The target is the tRNA threonylcarbamoyladenosine biosynthesis protein TsaE from Bacillota.

Target sequence: MKLELITETPQETKNLGEKMGSLSEPNMVWTMSGDLGAGKTTLTQGIARGLGITRTVSSPTFTILKIYQGRLPLYHFDAYRLEGTHQELGFEEMIDGEGLTVIEWPEYMEDLEQTEPLRITLHRLGEDRRRIVLETENEKYAALMEALK

Starting minibinder: GKIKLSVIDGGNGPEKLGKQLEKVFRKFLDKKKAKKAVKKIRKAVKKVKKPGLEGVAKLLFQLIRMPEFKKMIEKHDLDVEIVVLPPQ

Predicted starting complex, target first:
């Protein structure tokens, strides 16, 4: 399954994230790829709002894991600091929770594809415009993908 | 509330994180539950054969699956942040 969306402003990207967060269900695993400035933090802030998390969501440079309490717990991993490890991390043992798991820089985590995640890729199309590509092989995301059309 | 834990990118990173988690469990759990959670964390640290941040990541992924940890952070409405300290 593949869906491509265009957002024209950071607020639209945040609104998309909020809709996605409101549609999230337990044991969902989302990966988020894109260069610095592609809008990953903006989308994540939206996702957190969609979960009812009202406190400020930030992406500090030195954080590996944040857990926020919302409608579901949000497990936010940032694998940027894992560059160069390229080791099997045993994801089948790791991604088994009651919440939503969001992983930034998924290319630094091996065997993540075994979880059949919802893959989110952000591309800059201009200063404020973004192309957001959603792709997955797992049918459990079909309702979420349909609702975002 | 918030739990903020610090890790290092080094060979004893997992052991140091484990010790911090033991203190957290003793702070927020009753004596019996804390003893059980501490035993589980000690086993997890021993099973982690990887040094540095890879070992830390493996430990963190085991931690988020622990019922004792999940119930603790829910009951006390705790956010959690794990931060890497820069090298000295």
């Amino acid at each position: 399954m593949k869906l491509e969306l265009i957002t024209e402003t950071p607020q639209e990207t945040k609104n998309l994230g909020e809709k996605m967060g409101s549609l999230s269900e337990p044991n969902m695993v989302w990966t988020m790829s894109g260069d610095l400035g592609a809008g990953k933090t903006t989308l994540t802030q939206g996702i957190a709002r969609g979960l009812g998390i009202t406190r400020t969501v930030s992406s500090p440079t030195f954080t590996i894991l944040k857990i926020y309490q919302g409608r579901l717990p949000l497990y936010h991993f940032d694998a940027y600091r894992l560059e160069g490890t390229h080791q099997e991390l045993g994801f089948e043992e790791m991604i088994d929770g009651e919440g939503l798991t969001v992983i930034e820089w998924p290319e630094y985590m091996e065997d993540l594809e075994q979880t059949e995640p919802l893959r989110i890729t952000l591309h800059r199309l201009g200063e404020d415009r973004r192309r957001i590509v959603l792709e997955t092989e797992n049918e459990k995301y079909a309702a979420l993908m349909e609702a975002l059309k | 509330g918030k739990i903020k834990l610090s890790v290092i990118d080094g060979g004893n990173g997992p052991e140091k994180l484990g010790k911090q988690l033991e203190k957290v469990f003793r702070k927020f759990l009753d004596k019996k539950k804390a003893k059980k959670a501490v035993k589980k964390i000690r086993k997890a640290v021993k099973k982690v054969k990887k040094p540095g941040l890879e070992g830390v990541a493996k430990l963190l992924f085991q931690l988020i699956r622990m019922p004792e940890f999940k119930k603790m952070i829910e009951k006390h409405d705790l956010d959690v942040e794990i931060v890497v300290l820069p090298p000295q």

All structures and outcomes here are computed predictions, and none has been measured by experiment.

## Candidate 1: Val84Met

In the starting design, the current lead, strand residue Val84 pairs its backbone with target Phe62 and rests against target Ile64. Is the Val84Met variant predicted to hold the target more tightly?

Seemingly not; its grip stays similar, and the lead is unchanged. Methionine keeps the backbone bond but lies against target Arg81 instead of Ile64, apparently an even trade.

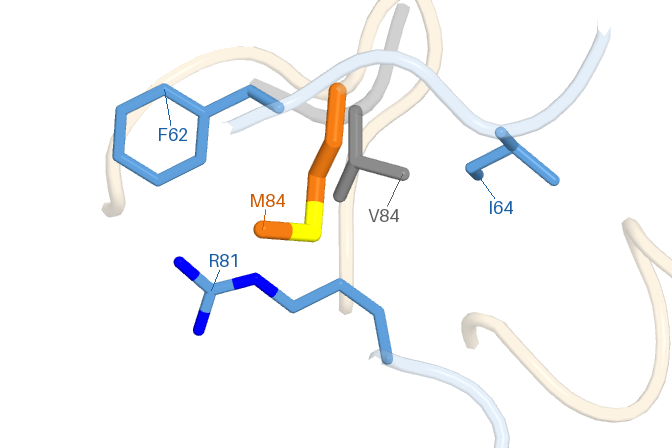
Val84Met beside target Phe62, Ile64 and Arg81, with the old side chain gray, the new one orange and target residues blue. These views use one predicted model apiece and draw its polar contacts as dashes; the text goes by what most predictions agree on, which may be fewer bonds.

## Candidate 2: Leu78Val and Val80Ile

On the same binder strand, Leu78 makes a backbone hydrogen bond to target Gln69, while Val80 pairs with and leans on target Ile67. True or false: Leu78Val with Val80Ile strengthens predicted binding.

False; modelled binding gets weaker, and neither edit is kept. Ile80 preserves valine's contacts, but Val78 only grazes target Gln69, and binder Ile73 leaves target Ile67. The altered side chains may fit less well around Ile67, though either edit could be responsible.

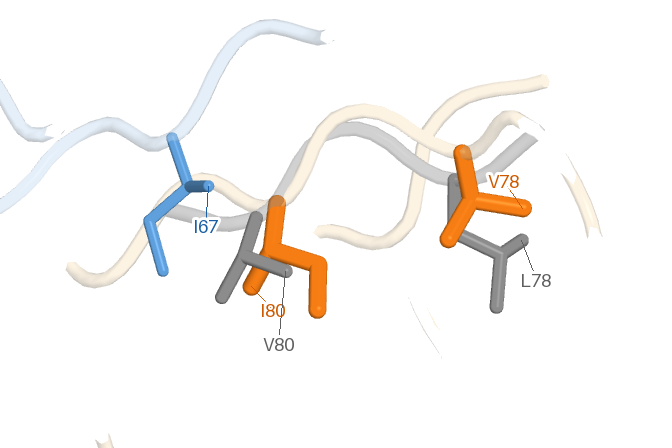
Val80Ile and Leu78Val, with target Ile67.

## Candidate 3: Lys58Gln and Phe61Lys

In the binder's third helix, Lys58 bonds to the backbone of target Glu88 and touches target Leu89. Phe61 sits among target Phe77, Leu89, Phe91, Met94 and Met109. Would dropping Lys58Gln with Phe61Lys mean missing a better predicted binder?

No, it is expected to bind about the same, so the current lead stays. Gln58 makes no lasting contact, while Lys61 touches target Met94 and forms a salt bridge with target Glu93. That bridge, with binder Leu60 and Ile64 now also reaching Met94, may offset the lost ring.

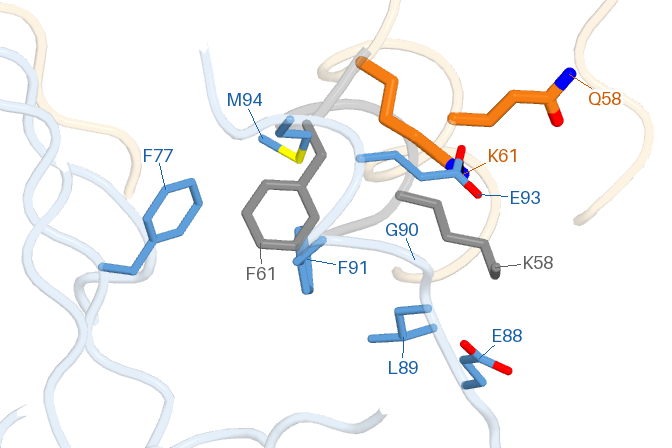
Phe61Lys and Lys58Gln, with target Phe77, Glu88, Leu89, Phe91, Glu93 and Met94.

## Candidate 4: Val80Met and Val84Ser

Binder Val80 and Val84 pair with the target backbone, their side chains covering target Ile67 and Ile64 respectively. Do Val80Met and Val84Ser cost anything in predicted binding?

Yes, a great deal, and both are discarded. No reliable bound arrangement emerges, so contacts cannot explain the loss. Valine's branched side chain favors strands, and removing two may undermine the pairing.

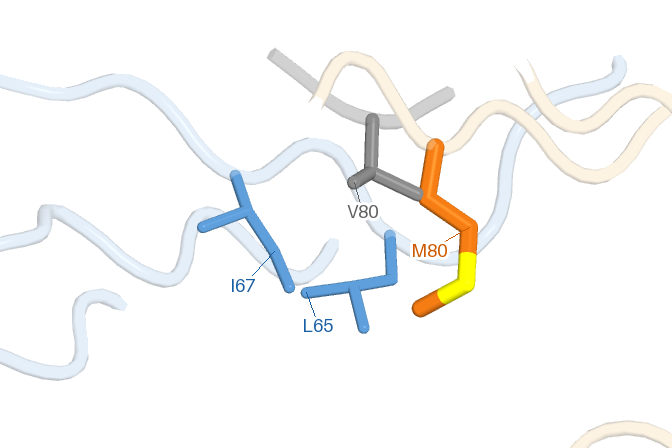
Val80Met, with target Leu65 and Ile67.

## Candidate 5: Ile82Gln

Midway along the binder strand, Ile82 makes backbone bonds with target Ile64 and Leu65 and presses against the latter. Does Ile82Gln give a tighter modelled hold?

Seemingly not; the grip loosens, and isoleucine stays. Gln82 bonds to the backbone of target Phe62 instead, and binder Leu78 loses its bond to target Gln69. A polar side chain probably suits this hydrophobic spot poorly, letting the strand slip.

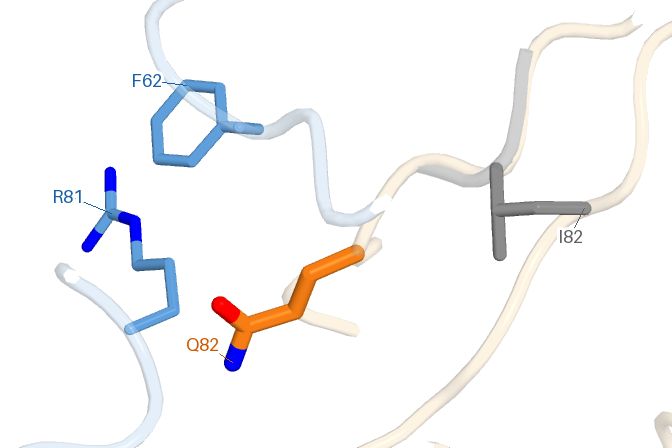
Ile82Gln near target Phe62 and Arg81, with the old binder laid onto the new pose.

## Candidate 6: Leu78Tyr and Glu81Asp

Binder Leu78 bonds through its backbone to target Gln69, while Glu81, further along the strand, hydrogen-bonds to target Thr63 and lies against target Lys66. True or false: Leu78Tyr with Glu81Asp improves computed binding.

False; it is predicted to weaken, and the current lead stands. Tyr78 keeps the backbone bond. Asp81 gains a salt bridge with target Lys66 but loses the Thr63 bond, perhaps because it is too short. The tyrosine's bulk could also contribute.

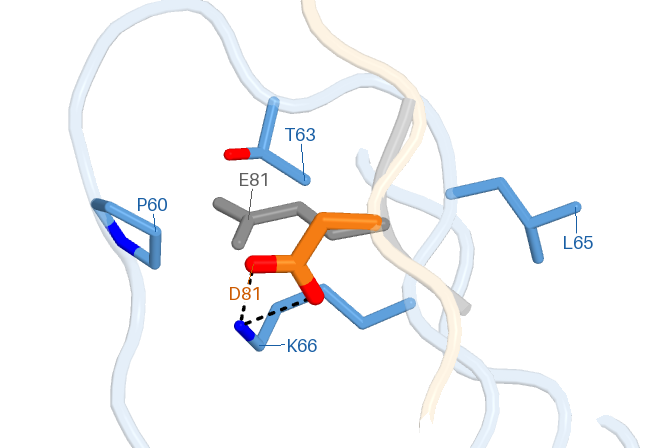
Glu81Asp, with target Pro60, Thr63, Leu65 and Lys66.

## Candidate 7: Val38Ile and Leu78Pro

Val38, in the binder's second helix, has no stable target contact, and Leu78 has its backbone bond to target Gln69. Would passing over Val38Ile with Leu78Pro forfeit a better predicted binder?

No, expected binding is about the same, and neither is carried forward. Ile38 stays out of the interface, and proline, lacking a backbone NH, loses the bond. Binder Asp77 now bonds to the backbone of target Gln69, which may compensate.

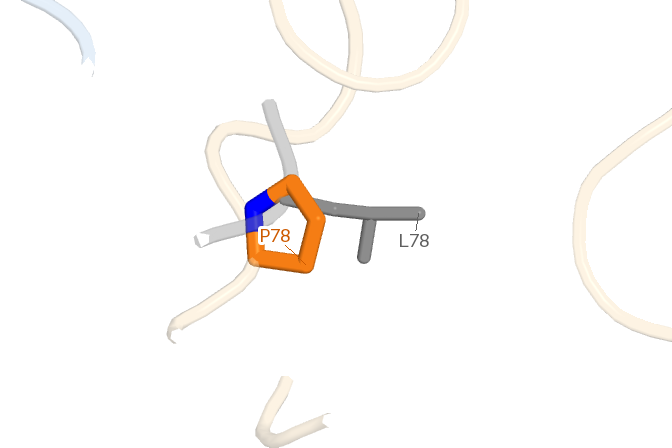
Leu78Pro, with no target residue close enough to draw.

## Candidate 8: Ala57Phe

Ala57, in the binder's third helix, touches only target Leu82. Does Ala57Phe cost any predicted binding?

No, modelled binding improves, and this becomes the current lead. The ring retains Leu82 and also reaches target Ile64, Phe77, Asp78, Ala79 and Met109. It probably fills a largely hydrophobic hollow that alanine's methyl group leaves open. As the only edit, it can take the credit.

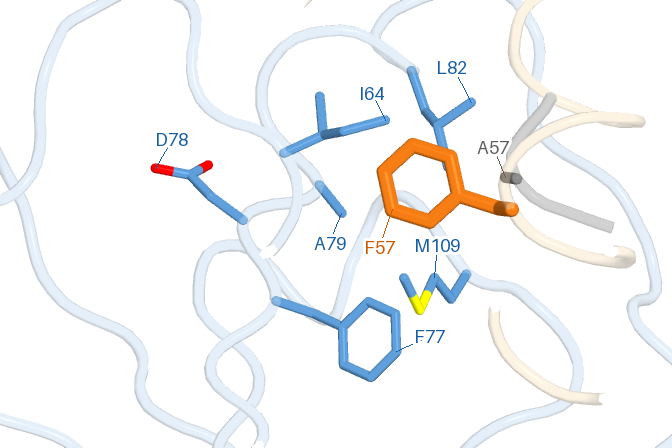
Ala57Phe, with target Ile64, Phe77, Asp78, Ala79, Leu82 and Met109.

## Candidate 9: Phe61Met and Glu81Lys

Binder Phe61 now touches target Phe77, Met94 and Met109, and Glu81 bonds to target Thr63 beside target Lys66. Is Phe61Met with Glu81Lys predicted to hold on more tightly?

Seemingly not; its grip loosens greatly, and both edits are dropped. Met61 finds hydrophobic partners in target Phe77, Phe91 and Ile95. Lys81 loses the hydrogen bond and brings positive charge near target Lys66. Since candidate 3 tolerates losing the ring at 61, Lys81 is the likelier cause, though it is not tested alone.

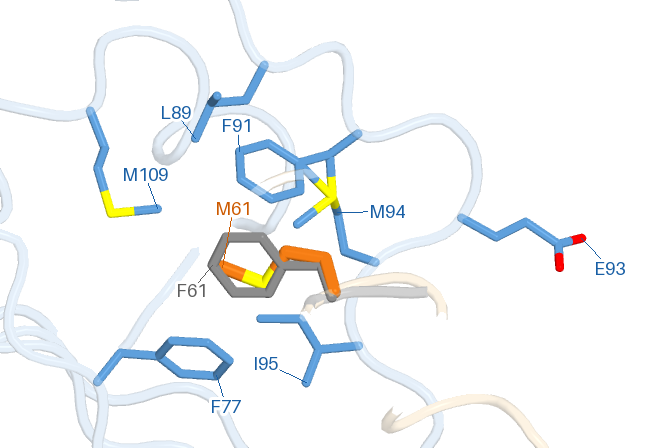
Phe61Met, with target Phe77, Phe91, Met94, Ile95 and Met109 among its neighbors.

## Candidate 10: Gln62His

Gln62, in the binder's third helix, just brushes target Glu93. True or false: Gln62His strengthens modelled binding.

False; predicted binding is essentially unchanged, and glutamine stays. Histidine makes no persistent contact, so this position probably contributes little to the interface.

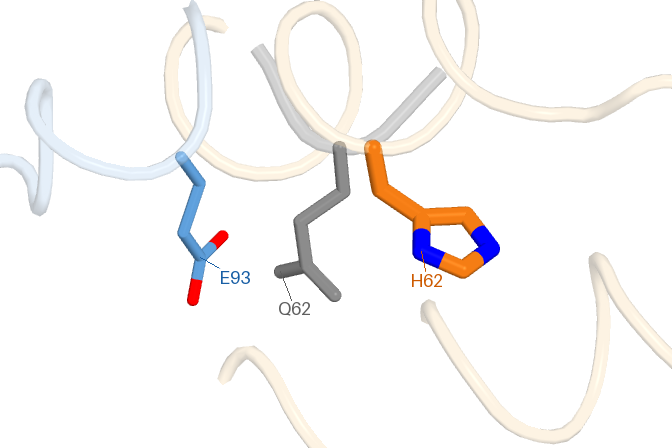
Gln62His, with target Glu93.

## Candidate 11: Ile82Tyr

In the current lead, Ile82 both pairs with and nestles against target Ile64 and Leu65. Would leaving out Ile82Tyr mean missing a better predicted binder?

No, drop it; computed binding declines sharply. Tyr82 still touches target Ile64, but its backbone bond moves to target Phe62, and binder Phe57 loses target Asp78 and Ala79. Glutamine produces the same switch in pairing, suggesting that a compact hydrophobic side chain keeps the strand aligned.

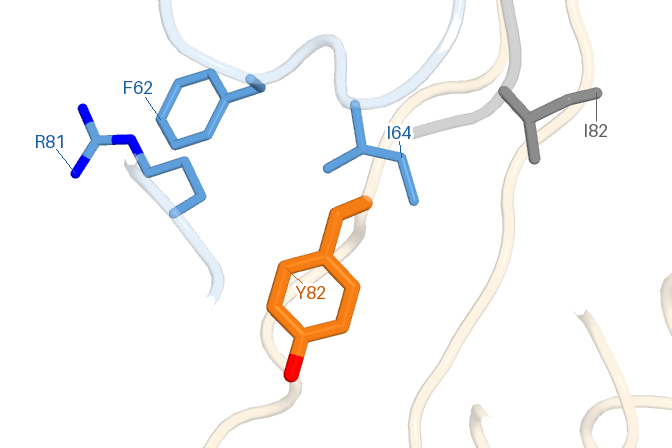
Ile82Tyr near target Phe62, Ile64 and Arg81, with the old binder laid onto the new pose.

## Candidate 12: Leu53Ile and Lys70Asn

Leu53, in the binder's third helix, leans on target Arg81. Lys70, in its fourth, touches target Gly97 and forms a salt bridge with target Glu98. Do Leu53Ile and Lys70Asn carry a cost in modelled binding?

No, predicted binding gains, and both join the current lead. Ile53 meets target Leu82, while Asn70 gives up the bridge, stays against Glu98 and hydrogen-bonds to target Tyr75. Binder Ile73 also regains target Ile67. Either the hydrophobic packing or the new bond could explain the gain.

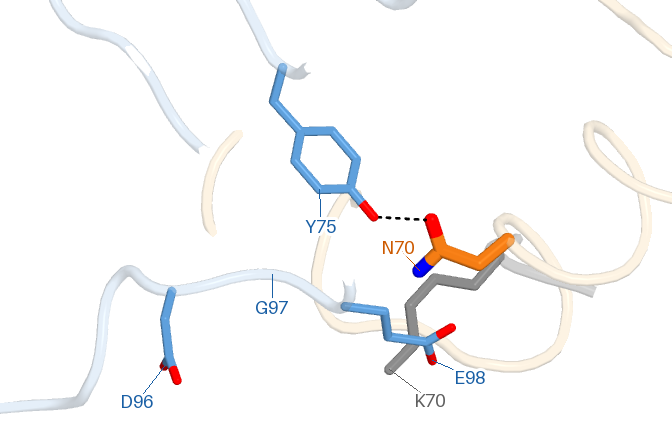
Lys70Asn, with target Tyr75, Asp96, Gly97 and Glu98.

## Candidate 13: Leu60Phe and Asp79Asn

Binder Leu60, in the third helix, covers target Ile64, Leu65 and Phe77. Strand residue Asp79 contacts target Arg55, Tyr68 and Gln69, forming a salt bridge with the arginine. Does Leu60Phe with Asp79Asn tighten the predicted hold?

Seemingly not; the grip is far looser, and the current lead remains. Phe60 exchanges target Ile64 for Ile67, and neutral Asn79 keeps its neighbors but loses the bridge. Crowding by the ring, the missing charge or both may be responsible.

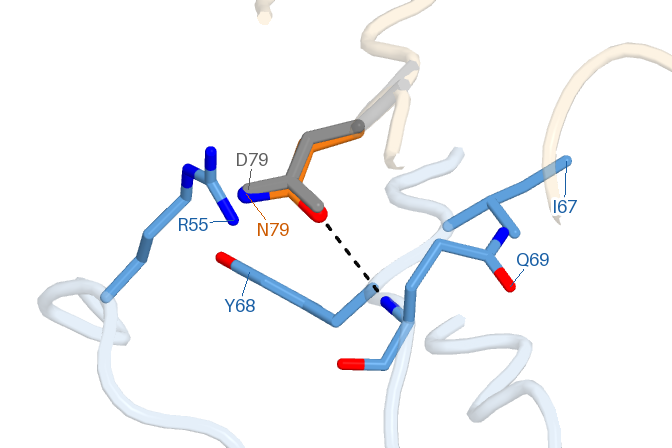
Asp79Asn, with target Arg55, Ile67, Tyr68 and Gln69.

## Candidate 14: Phe69Tyr and Leu78Phe

Phe69, in the binder's fourth helix, rests on target Ile67, and Leu78 bonds to target Gln69. True or false: Phe69Tyr with Leu78Phe strengthens predicted binding.

False; modelled binding gets much weaker, so neither is kept. Tyr69 still meets target Ile67, but Phe78 loses the backbone bond and binder Ile73 loses its contact with Ile67. Candidate 7 tolerates losing that bond, so added bulk between helix and strand may matter more.

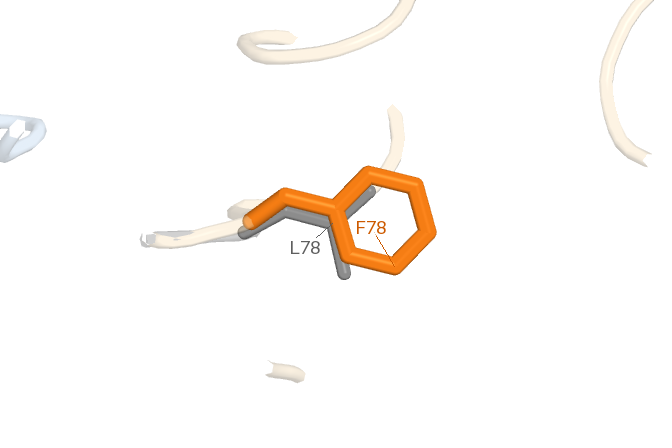
Leu78Phe, with no target residue near enough to show.

## Candidate 15: Asn70Arg and Val84Ile

Binder Asn70 bonds to target Tyr75 and touches target Glu98, while Val84 pairs with target Phe62 and touches target Ile64. Would skipping Asn70Arg with Val84Ile mean overlooking a better predicted binder?

No, it is expected to bind about the same, and the lead is unchanged. Arg70 trades the hydrogen bond for a salt bridge with Glu98, and Ile84 adds packing against target Phe62 and Arg81. Both edits may be neutral, or their effects may cancel.

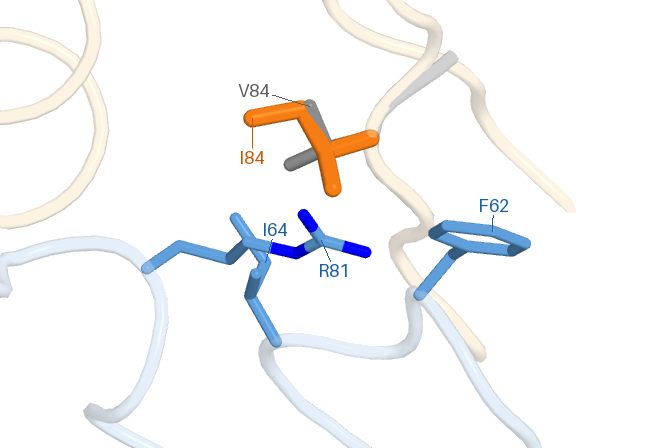
Val84Ile, with target Phe62, Ile64 and Arg81.

## Candidate 16: Pro67Leu and Phe69Leu

In the binder's fourth helix, Pro67 skims target Glu98 and Phe69 covers target Ile67. Do Pro67Leu and Phe69Leu cost any computed binding?

Yes, predicted binding falls, and both are set aside. Neither leucine holds a target contact, and the binder shifts, its Phe57 leaving target Ala79 and Leu82. The ring at 69 may help seat the binder, or the proline may shape the helix.

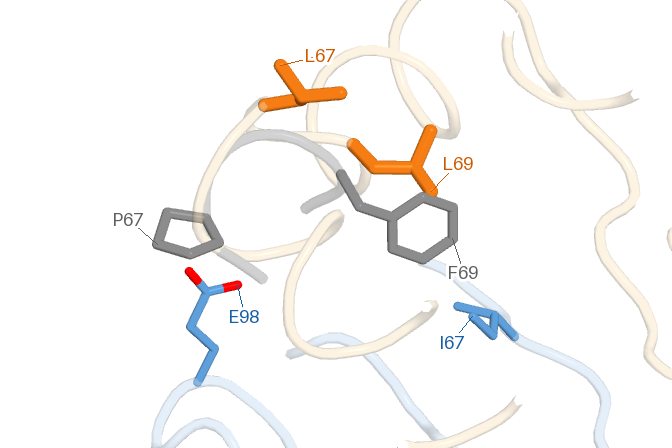
Phe69Leu and Pro67Leu, with target Ile67 and Glu98.

## Candidate 17: Glu54Ala and Glu74Arg

Glu54, in the binder's third helix, lies against target Leu89, and Glu74, in its fourth, scarcely reaches target Gln69. Is Glu54Ala with Glu74Arg modelled to hold the target more tightly?

Seemingly yes, and it becomes the current lead. Ala54 touches target Gln87, and Arg74 forms a salt bridge with target Glu98. Both edits remove negative charge, which plausibly suits a target surface bearing Glu88, Glu93, Asp96 and Glu98. Their separate shares are unknown.

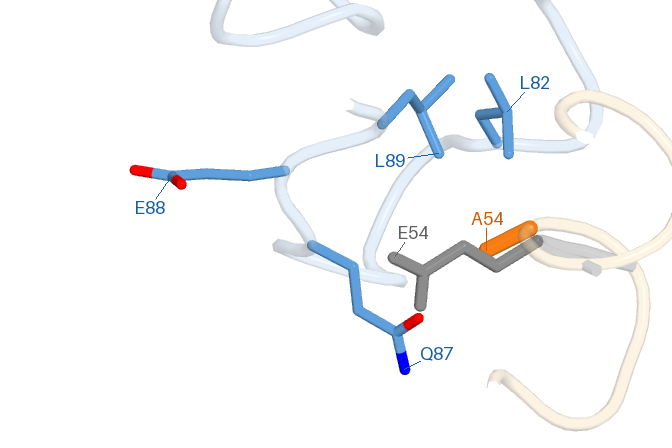
Glu54Ala, with target Leu82, Gln87, Glu88 and Leu89.

## Candidate 18: Lys58Tyr

Binder Lys58 extends from the third helix to target Leu89. True or false: Lys58Tyr improves expected binding.

False; predicted binding is essentially unchanged, and lysine stays. Tyrosine lies on target Gly90 and Phe91 instead, while binder Lys50 loses a bond to the backbone of target Glu88. The gains and losses seem to balance.

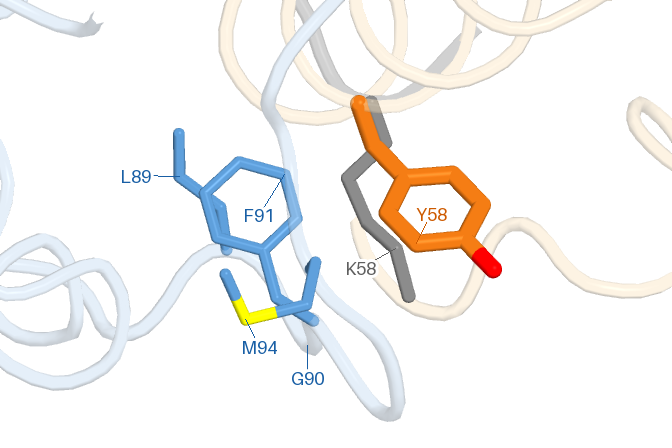
Lys58Tyr, with target Leu89, Gly90, Phe91 and Met94.

## Candidate 19: Asn70Pro and Arg74Lys

On the binder's fourth helix, Asn70 bonds to target Tyr75 and Arg74 pairs with target Glu98. Would dropping Asn70Pro with Arg74Lys mean missing a better predicted binder?

No, drop it; modelled binding declines. Both interactions vanish, with Pro70 only grazing target Tyr75 and Gly97, and Lys74 only brushing target Gln69. Proline cannot donate a hydrogen bond and may distort the helix, while lysine may lack arginine's reach.

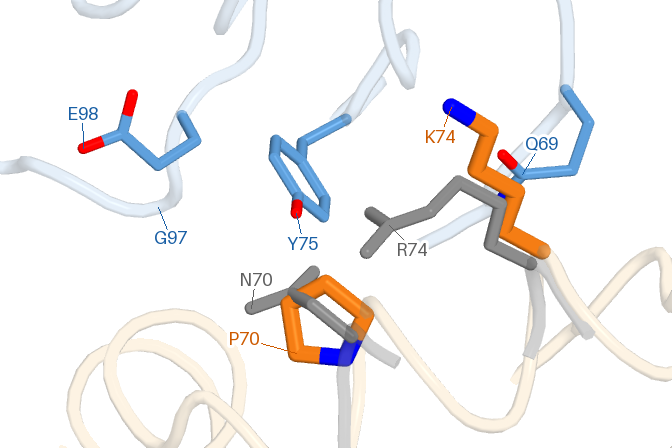
Asn70Pro and Arg74Lys, with target Gln69, Tyr75, Gly97 and Glu98.

## What the predictions favor

The best design overall is candidate 17, which carries Leu53Ile, Glu54Ala, Ala57Phe, Lys70Asn and Glu74Arg. It is predicted to bind far better than the start, with a confidently modelled interface.

Final sequence: GKIKLSVIDGGNGPEKLGKQLEKVFRKFLDKKKAKKAVKKIRKAVKKVKKPGIAGVFKLLFQLIRMPEFNKMIRKHDLDVEIVVLPPQ

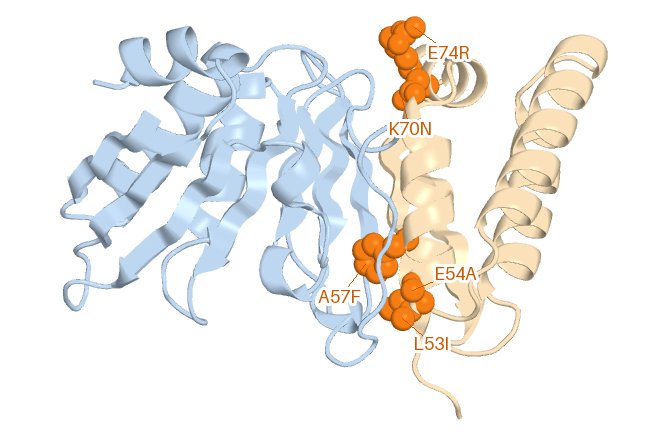
The whole final complex, with the target pale blue, the binder pale orange and side chains that differ from the start as orange spheres.

The predictions favor a binder strand paired along target Phe62 to Ile67, with compact, branched hydrophobic residues at 80, 82 and 84. Binder Ile82 fares worse as either glutamine or tyrosine, whereas position 84 accepts methionine or isoleucine. Binder Asp79 and Glu81 appear worth keeping opposite target Arg55, Thr63 and Lys66, although that evidence comes from paired edits.

On the binder's third helix, the clearest preference is a large hydrophobic ring at 57, reaching target Ile64, Phe77, Leu82 and Met109. Binder Ile53, Leu60, Phe61 and Ile64 extend that packing, while positions 58 and 62 look permissive. On the fourth helix, the favored combination is Phe69 against target Ile67, a polar residue at 70 near target Tyr75, and arginine at 74 facing target Glu98.

With the same caution about paired edits, the predictions argue against aromatic bulk at binder positions 60 and 78, positive charge at 81, proline at 70, and replacing the valines at 80 and 84 together with unbranched residues.